Student: The target is plant 50S ribosomal protein L35Ae: MTKKENSPRLYVRAVVLGHKRGKSNVHEHTSLLQIENVQSKEDSKWYMGKRLVYIYKAKTLKNGSLYRSMWGRVTRPHGNTGVVRAKFKKNLPCTATGRRVRVFLYPSNI

The starting design is a 69-residue minibinder: MSKKEILKKMEELEEEFIKLDEELDRKEKESGDSDGDYDKHKEIYDKLLDVVIQFMKLEEELEEIERQQ

A model of the two together, with the target as the first chain:
């Protein structure tokens, strides 16, 4: 778990590793995320249920902003090395692989 | 902006995020919608995104100041 003592923390960063498709549920897409500084399944459990966002910048304005967002939540651990599964309302584009998402620290478990 | 002013604004944005996140959770539970349904709760999601973008920009500014120290 990443901790910064001297500044407010709203989120931690995570990297999109790819997506996983269940053969029995082709209409749902599970994204795999590596949360920064999370290296074990036990540490990853703290993030279960947390809201997350993928933010990208478009070429044209929409509602006065160039920024676009894809919102979702962390759903469960994946494996034992700290990777988590996340579900977004809409599928992330394939170009999101390798890019950052932000995993919010609220509501806090503590 | 000074480092102190940046940190204060970031705290304010954090507080605003918490309030908006709680409101969104309530609204999504009320409607039975799944998480991340941007189109159905657009007004709240737009406010959340604005808060996050402001926070991100301040974070970058703070990192720049700290790198120069």
């Amino acid at each position: 778990m990443t901790k910064k003592e001297n500044s407010p923390r709203l989120y931690v960063r995570a990297v999109v590793l790819g997506h996983k498709r269940g053969k029995s549920n082709v209409h749902e897409h599970t994204s795999l995320l590596q949360i920064e500084n999370v290296q074990s399944k036990e540490d990853s459990k703290w993030y279960m249920g947390k809201r997350l966002v993928y933010i990208y910048k478009a070429k044209t304005l929409k509602n006065g902003s160039l920024y676009r967002s894809m919102w979702g939540r962390v759903t469960r651990p994946h494996g034992n090395t700290g990777v988590v599964r996340a579900k977004f309302k809409k599928n992330l584009p394939c170009t999101a692989t390798g890019r950052r998402v932000r995993v919010f620290l609220y509501p806090s478990n503590i | 902006m000074s480092k102190k002013e940046i940190l204060k604004k970031m705290e304010e944005l954090e507080e605003e995020f918490i309030k908006l996140d709680e409101e969104l959770d309530r609204k999504e539970k009320e409607s039975g919608d799944s998480d991340g349904d941007y189109d159905k709760h657009k007004e709240i999601y737009d406010k959340l995104l604005d808060v996050v973008i402001q926070f991100m920009k301040l974070e970058e500014e703070l990192e720049e100041i700290e790198r120069q120290q």

How does it sit?

Tutor: Two helices lie across the target's strands and loops. Helix 1 runs from target Pro8 past Tyr106 to Arg51 and Arg73, while helix 2 covers target Trp71, Phe104 and Tyr11. All structures and binding effects here are computed estimates, untested by experiment.

Student: What happens with Met10 to Phe and Tyr45 to Gly?

Tutor: Predicted affinity falls sharply. Position 10 on helix 1 loses target Pro8, and position 45 on helix 2 loses target Trp71. Glycine removes an aromatic surface and may also loosen the helix.

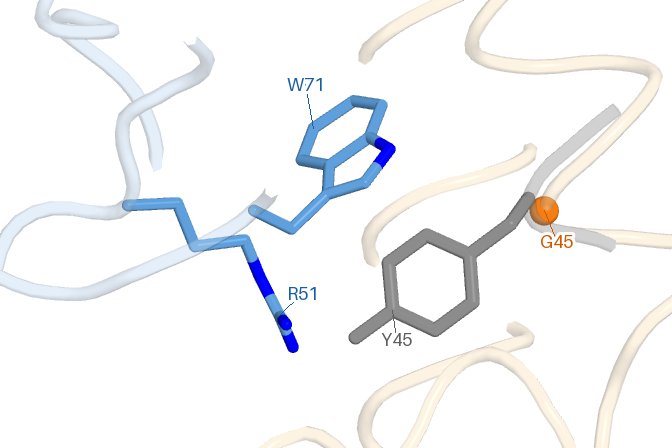
Tyr45 to Gly, with the old side chain gray, the new orange, and target Arg51 and Trp71 blue. Throughout, dashed lines are the polar contacts of just the one model drawn; the description keeps to bonds found in a majority of the models.

Student: And Met56 to Lys with Glu59 to Phe?

Tutor: This variant ranks far lower. Originally, both helix 2 residues touch target Tyr11, and Glu59 pairs with target Arg13. The variant cannot be placed reliably, so its contacts are unknown.

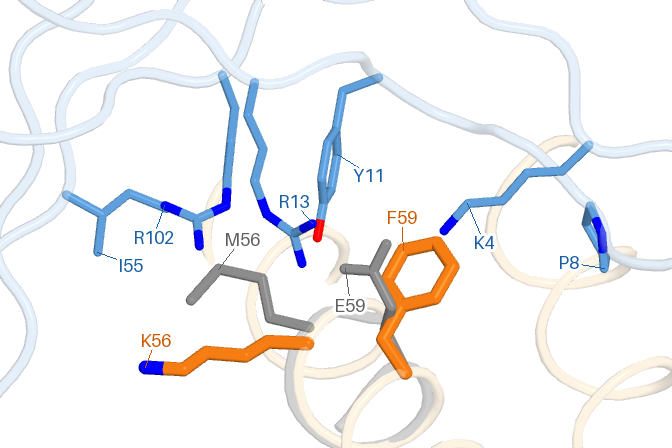
Glu59 to Phe and Met56 to Lys, overlaid on the earlier pose, near target Tyr11, Arg13 and Arg102.

Student: What about Leu7 to Pro and Phe55 to Ala?

Tutor: They are expected to reduce affinity. On helix 2, Phe55 rests against target Pro8 through Tyr11, a stretch alanine hardly reaches. Proline loses target Ser7 and may distort helix 1.

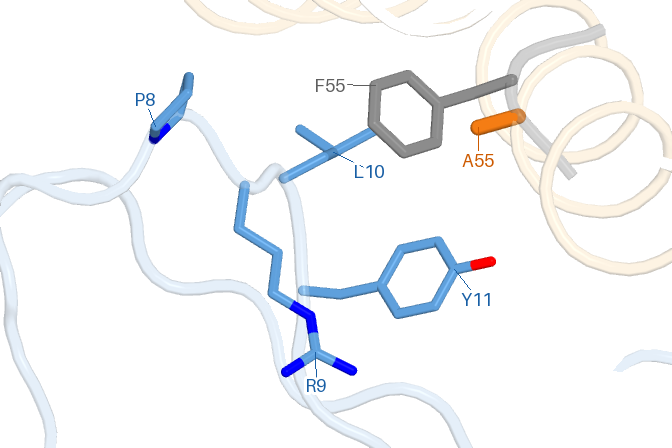
Phe55 to Ala beside target Pro8, Arg9, Leu10 and Tyr11.

Student: Asp35 to Tyr with Lys57 to Gln?

Tutor: Predicted affinity is about unchanged, so the starting design stays. In the binder's loop, tyrosine still touches target Arg73, without the salt bridge. On helix 2, Lys57 has only a faint contact with target Tyr67 to lose.

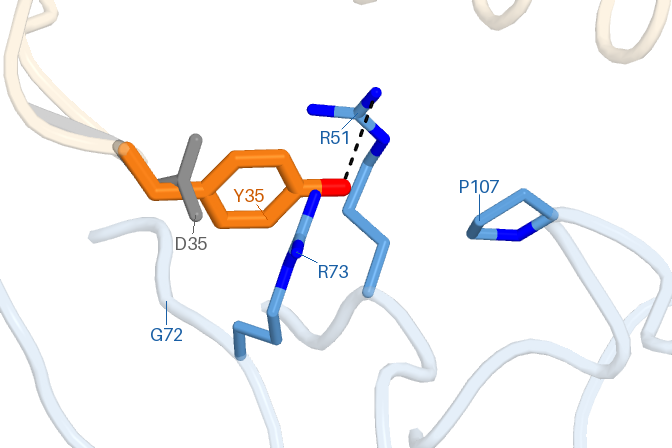
Asp35 to Tyr near target Arg51 and Arg73.

Student: How do Glu11 to Tyr and Leu49 to Glu fare?

Tutor: Predicted affinity rises, making this the best design so far, and both carry forward. On helix 1, the tyrosine keeps contact with target Pro8 and hydrogen-bonds to target Asn6's backbone. On helix 2, Glu49 trades contact with target Ile55 for a hydrogen bond to target Ser69. Either new bond could contribute.

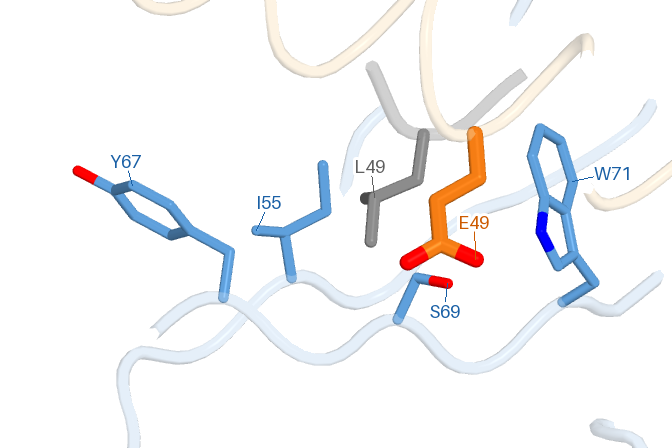
Leu49 to Glu among target Ile55, Tyr67, Ser69 and Trp71.

Student: From there, Met10 to Lys and Glu14 to Asn?

Tutor: The variant ranks lower. Both helix 1 positions still touch target Pro8, and lysine hydrogen-bonds to target Ser7, but binder Glu59 loses its salt bridge to target Arg13. Nonpolar methionine may suit the proline ring better.

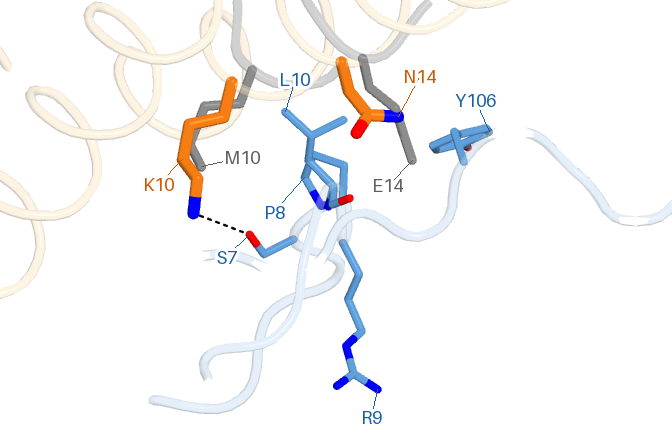
Glu14 to Asn and Met10 to Lys near target Ser7, Pro8 and Tyr106.

Student: Leu24 to Ala with Phe55 to Tyr?

Tutor: That pair is predicted to be damaging. Tyrosine keeps the ring contacts and adds hydrogen bonds to the backbone of target Pro8 and Leu10, while alanine on helix 1 scarcely reaches target Arg51. Lost packing, or the cost of burying a hydroxyl, may outweigh those bonds.

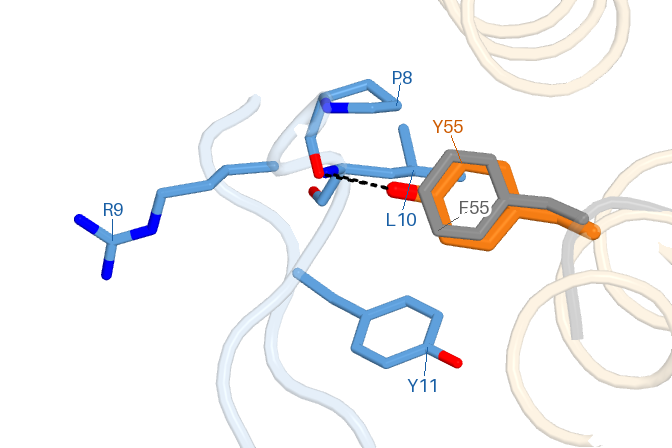
Phe55 to Tyr beside target Pro8, Leu10 and Tyr11.

Student: What of Glu22 to Asn and Glu60 to Asp?

Tutor: They are predicted to be tolerated, with no clear gain, and are not kept. Neither position, one on each helix, holds a lasting contact with the target before or after.

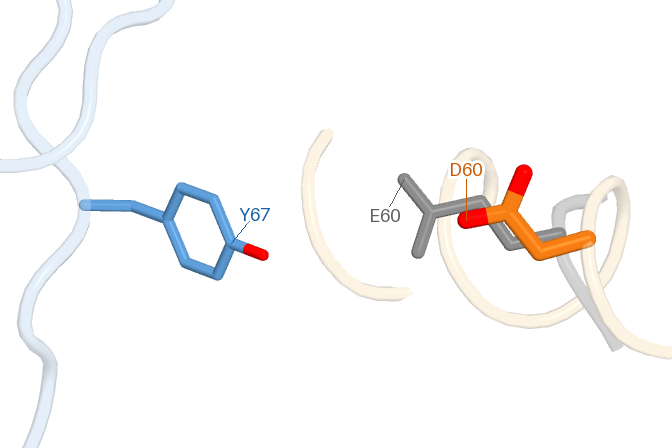
Glu60 to Asp with target Tyr67.

Student: And Ile18 to Gln with Asp21 to Ile?

Tutor: The ranking hardly moves, so neither carries forward. On helix 1, glutamine keeps contact with target Tyr106. Isoleucine gives up the salt bridge to target Arg51 but lies against it and target Tyr106 and Pro107. Binder Asp25 now pairs with that arginine, perhaps compensating.

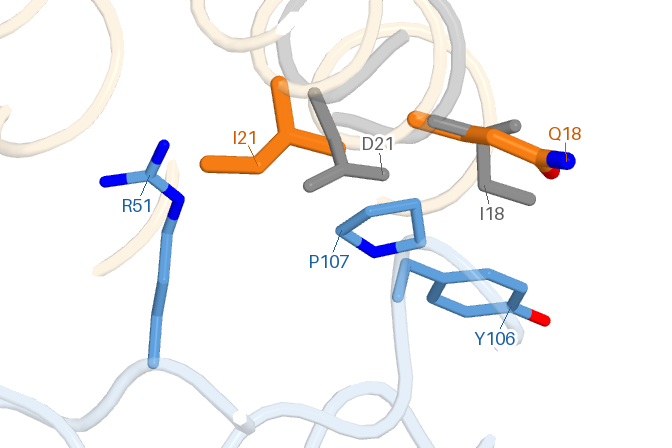
Asp21 to Ile and Ile18 to Gln beside target Arg51, Tyr106 and Pro107.

Student: Asp21 to Trp and Glu28 to Leu?

Tutor: Predicted affinity falls. Tryptophan reaches further, to target Trp71 and Phe104, but leucine, late in helix 1, loses salt bridges to target Arg51 and Arg73. Charge pairing may matter more here than added surface.

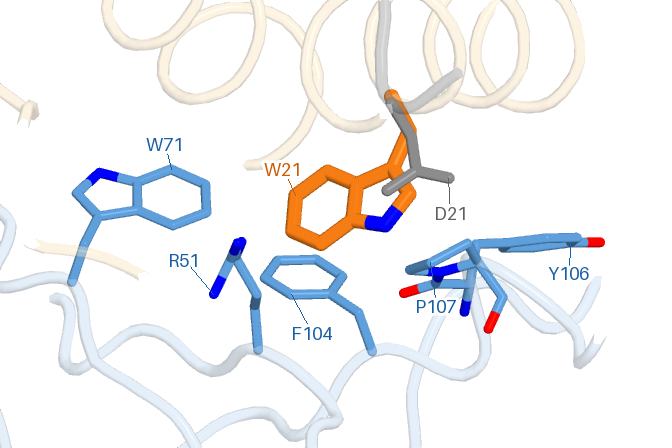
Asp21 to Trp among target Arg51, Trp71, Phe104 and Tyr106.

Student: How about Met10 to Gln with Leu24 to Met?

Tutor: This ranks lower. Glutamine keeps target Pro8 and hydrogen-bonds to target Ser7, while methionine still meets target Arg51. The contacts offer no clear explanation.

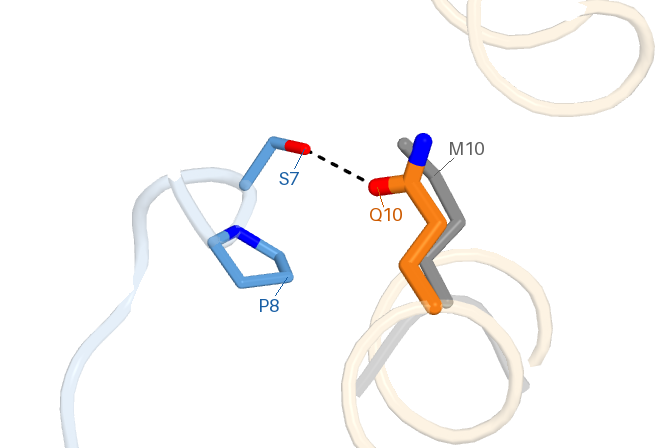
Met10 to Gln beside target Ser7 and Pro8.

Student: Tyr38 to Leu with Ile53 to Leu?

Tutor: These helix 2 mutations are expected to reduce affinity. Tyr38 lies against target Trp71 and Lys89, whereas leucine only grazes the lysine, and binder Asp39 loses its salt bridge there. Position 53 shifts from target Tyr67 to Ile55. The missing broad ring is a plausible cause.

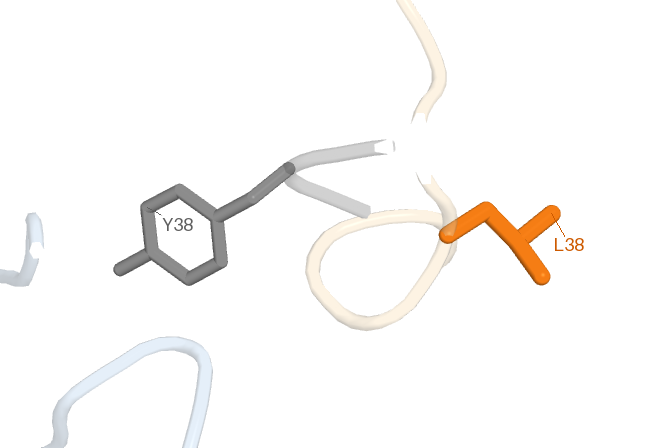
Tyr38 to Leu, with the old binder overlaid on the new pose and no target residue near enough to draw.

Student: What do Leu7 to Ile and Asp21 to Asn do?

Tutor: They are expected to enhance affinity, and both join the best design so far. Isoleucine touches target Asn6 as well as Ser7. Asparagine hydrogen-bonds to target Arg51 without the salt bridge, and adds target Phe104 and Pro107 to its contacts. A neutral amide may suit this partly nonpolar patch, though neither mutation can be credited alone.

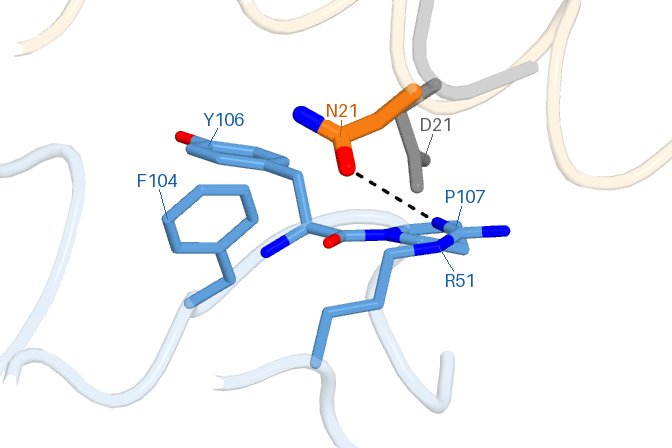
Asp21 to Asn among target Arg51, Phe104, Tyr106 and Pro107.

Student: Then Glu14 to Asn with Glu49 to Trp?

Tutor: Predicted affinity falls steeply. The shorter asparagine loses the hydrogen bond to target Tyr106 and only brushes target Pro8 and Leu10. Tryptophan spreads across the target's strands but forfeits the hydrogen bond to target Ser69. Its bulk apparently cannot make up for those losses.

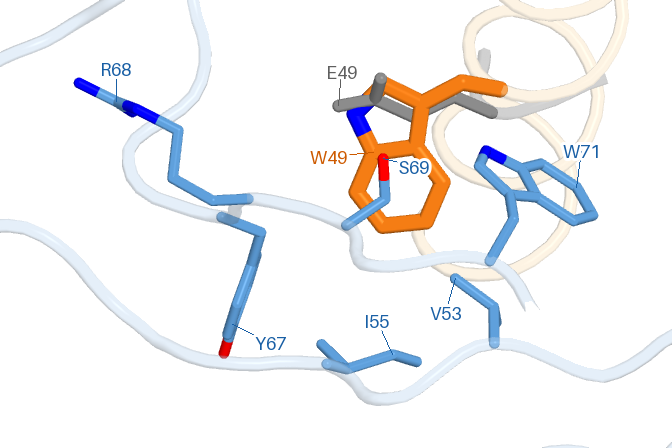
Glu49 to Trp near target Ile55, Tyr67, Ser69 and Trp71.

Student: Leu24 to Asp and Tyr38 to His?

Tutor: That variant ranks far lower. Aspartate replaces leucine's packing with a salt bridge to target Arg51, but histidine loses target Trp71 and Lys89. The new charge pair seems insufficient to offset the lost packing.

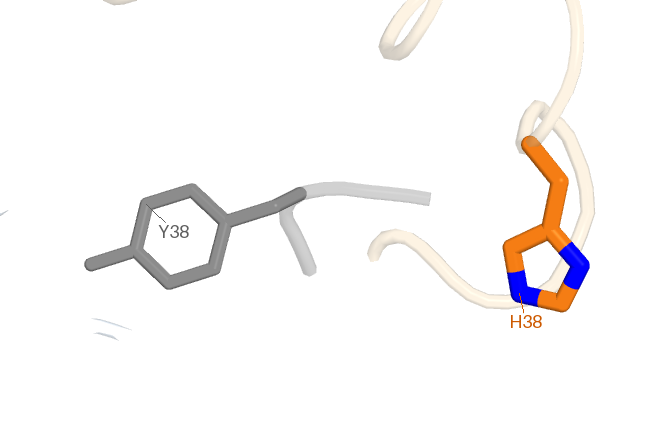
Tyr38 to His, with the old binder overlaid on the new pose and no target residue near enough to draw.

Student: What about Phe55 to Ile with Leu62 to Gln?

Tutor: They are predicted to be damaging. Isoleucine loses target Pro8 and Tyr11, and position 62 on helix 2 loses a slight touch of target Ser7. Binder Ile7 and Met10 also shed contacts, suggesting the ring helps hold this target loop against helix 1.

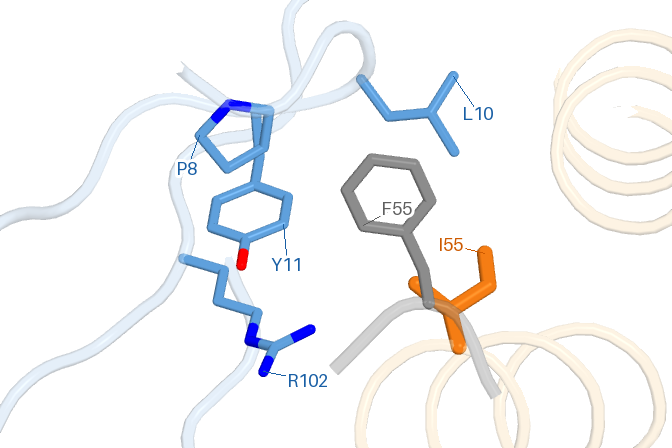
Phe55 to Ile near target Pro8, Leu10, Tyr11 and Arg102.

Student: Ile7 to Asn with Tyr45 to Val?

Tutor: Predicted affinity falls. Asparagine only skims target Asn6 and Ser7, where isoleucine sits closely. Valine still touches target Trp71, but it is smaller and fits helices poorly, so either mutation could be responsible.

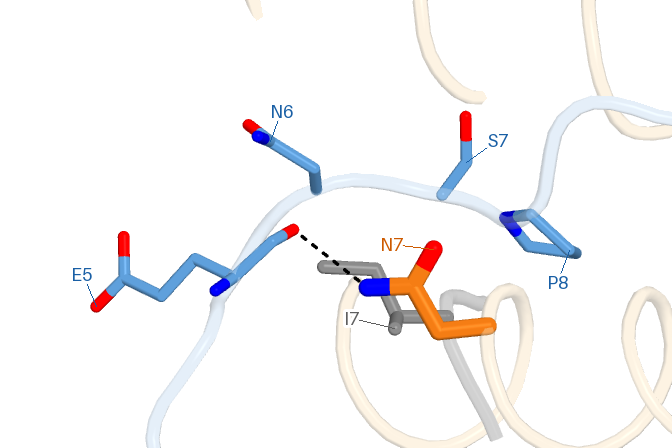
Ile7 to Asn beside target Asn6, Ser7 and Pro8.

Student: And Phe55 to Leu with Glu63 to Thr?

Tutor: These are expected to reduce affinity greatly. Of the ring's contacts, leucine retains only a light touch of target Leu10, and helix 1 again loses contacts with that loop. Threonine, late in helix 2, also loses the salt bridge to target Arg13, which may deepen the drop.

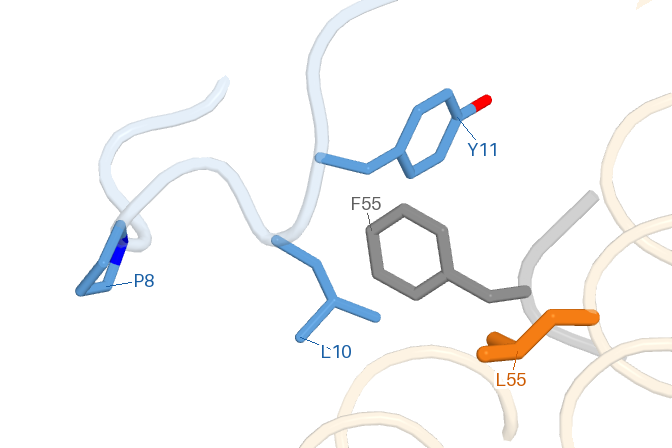
Phe55 to Leu beside target Pro8, Leu10 and Tyr11.

Student: Which design is best overall?

Tutor: The one combining Leu7 to Ile, Glu11 to Tyr, Asp21 to Asn and Leu49 to Glu. It ranks far higher than the start, with a confidently predicted interface: MSKKEIIKKMYELEEEFIKLNEELDRKEKESGDSDGDYDKHKEIYDKLEDVVIQFMKLEEELEEIERQQ

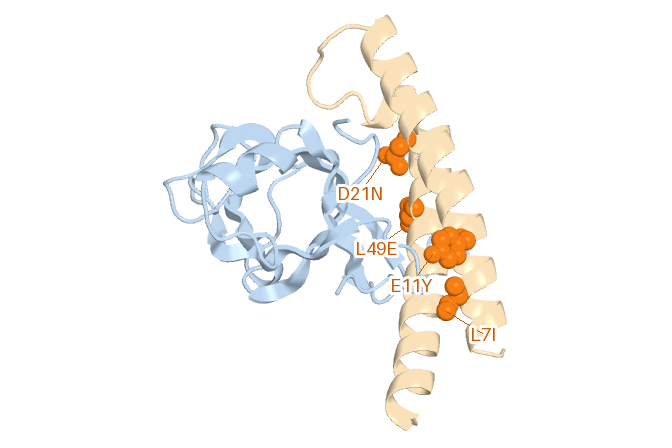
The final complex, with the target pale blue, the binder pale orange and the mutated side chains as orange spheres.

Student: What does this target want from a binder?

Tutor: The mutations come in pairs, so individual preferences are inferences. The predictions favor aromatic rings on helix 2: Phe55 against target Pro8, Leu10 and Tyr11, and Tyr38 and Tyr45 against target Trp71. On helix 1, they favor Ile7, Met10 and Tyr11 along the target's early loop, and nonpolar Leu24 beside target Arg51.

Around that packing, they favor well-placed polar groups: Glu14 for target Tyr106, neutral Asn21 for target Arg51, Glu49 for target Ser69 and Glu59 for target Tyr11, with acidic Glu28 and Glu63 facing the target's arginines. They argue against shrinking the aromatic residues, putting glycine or proline into the helices, and trading those glutamates for hydrophobic bulk, even when new contacts appear.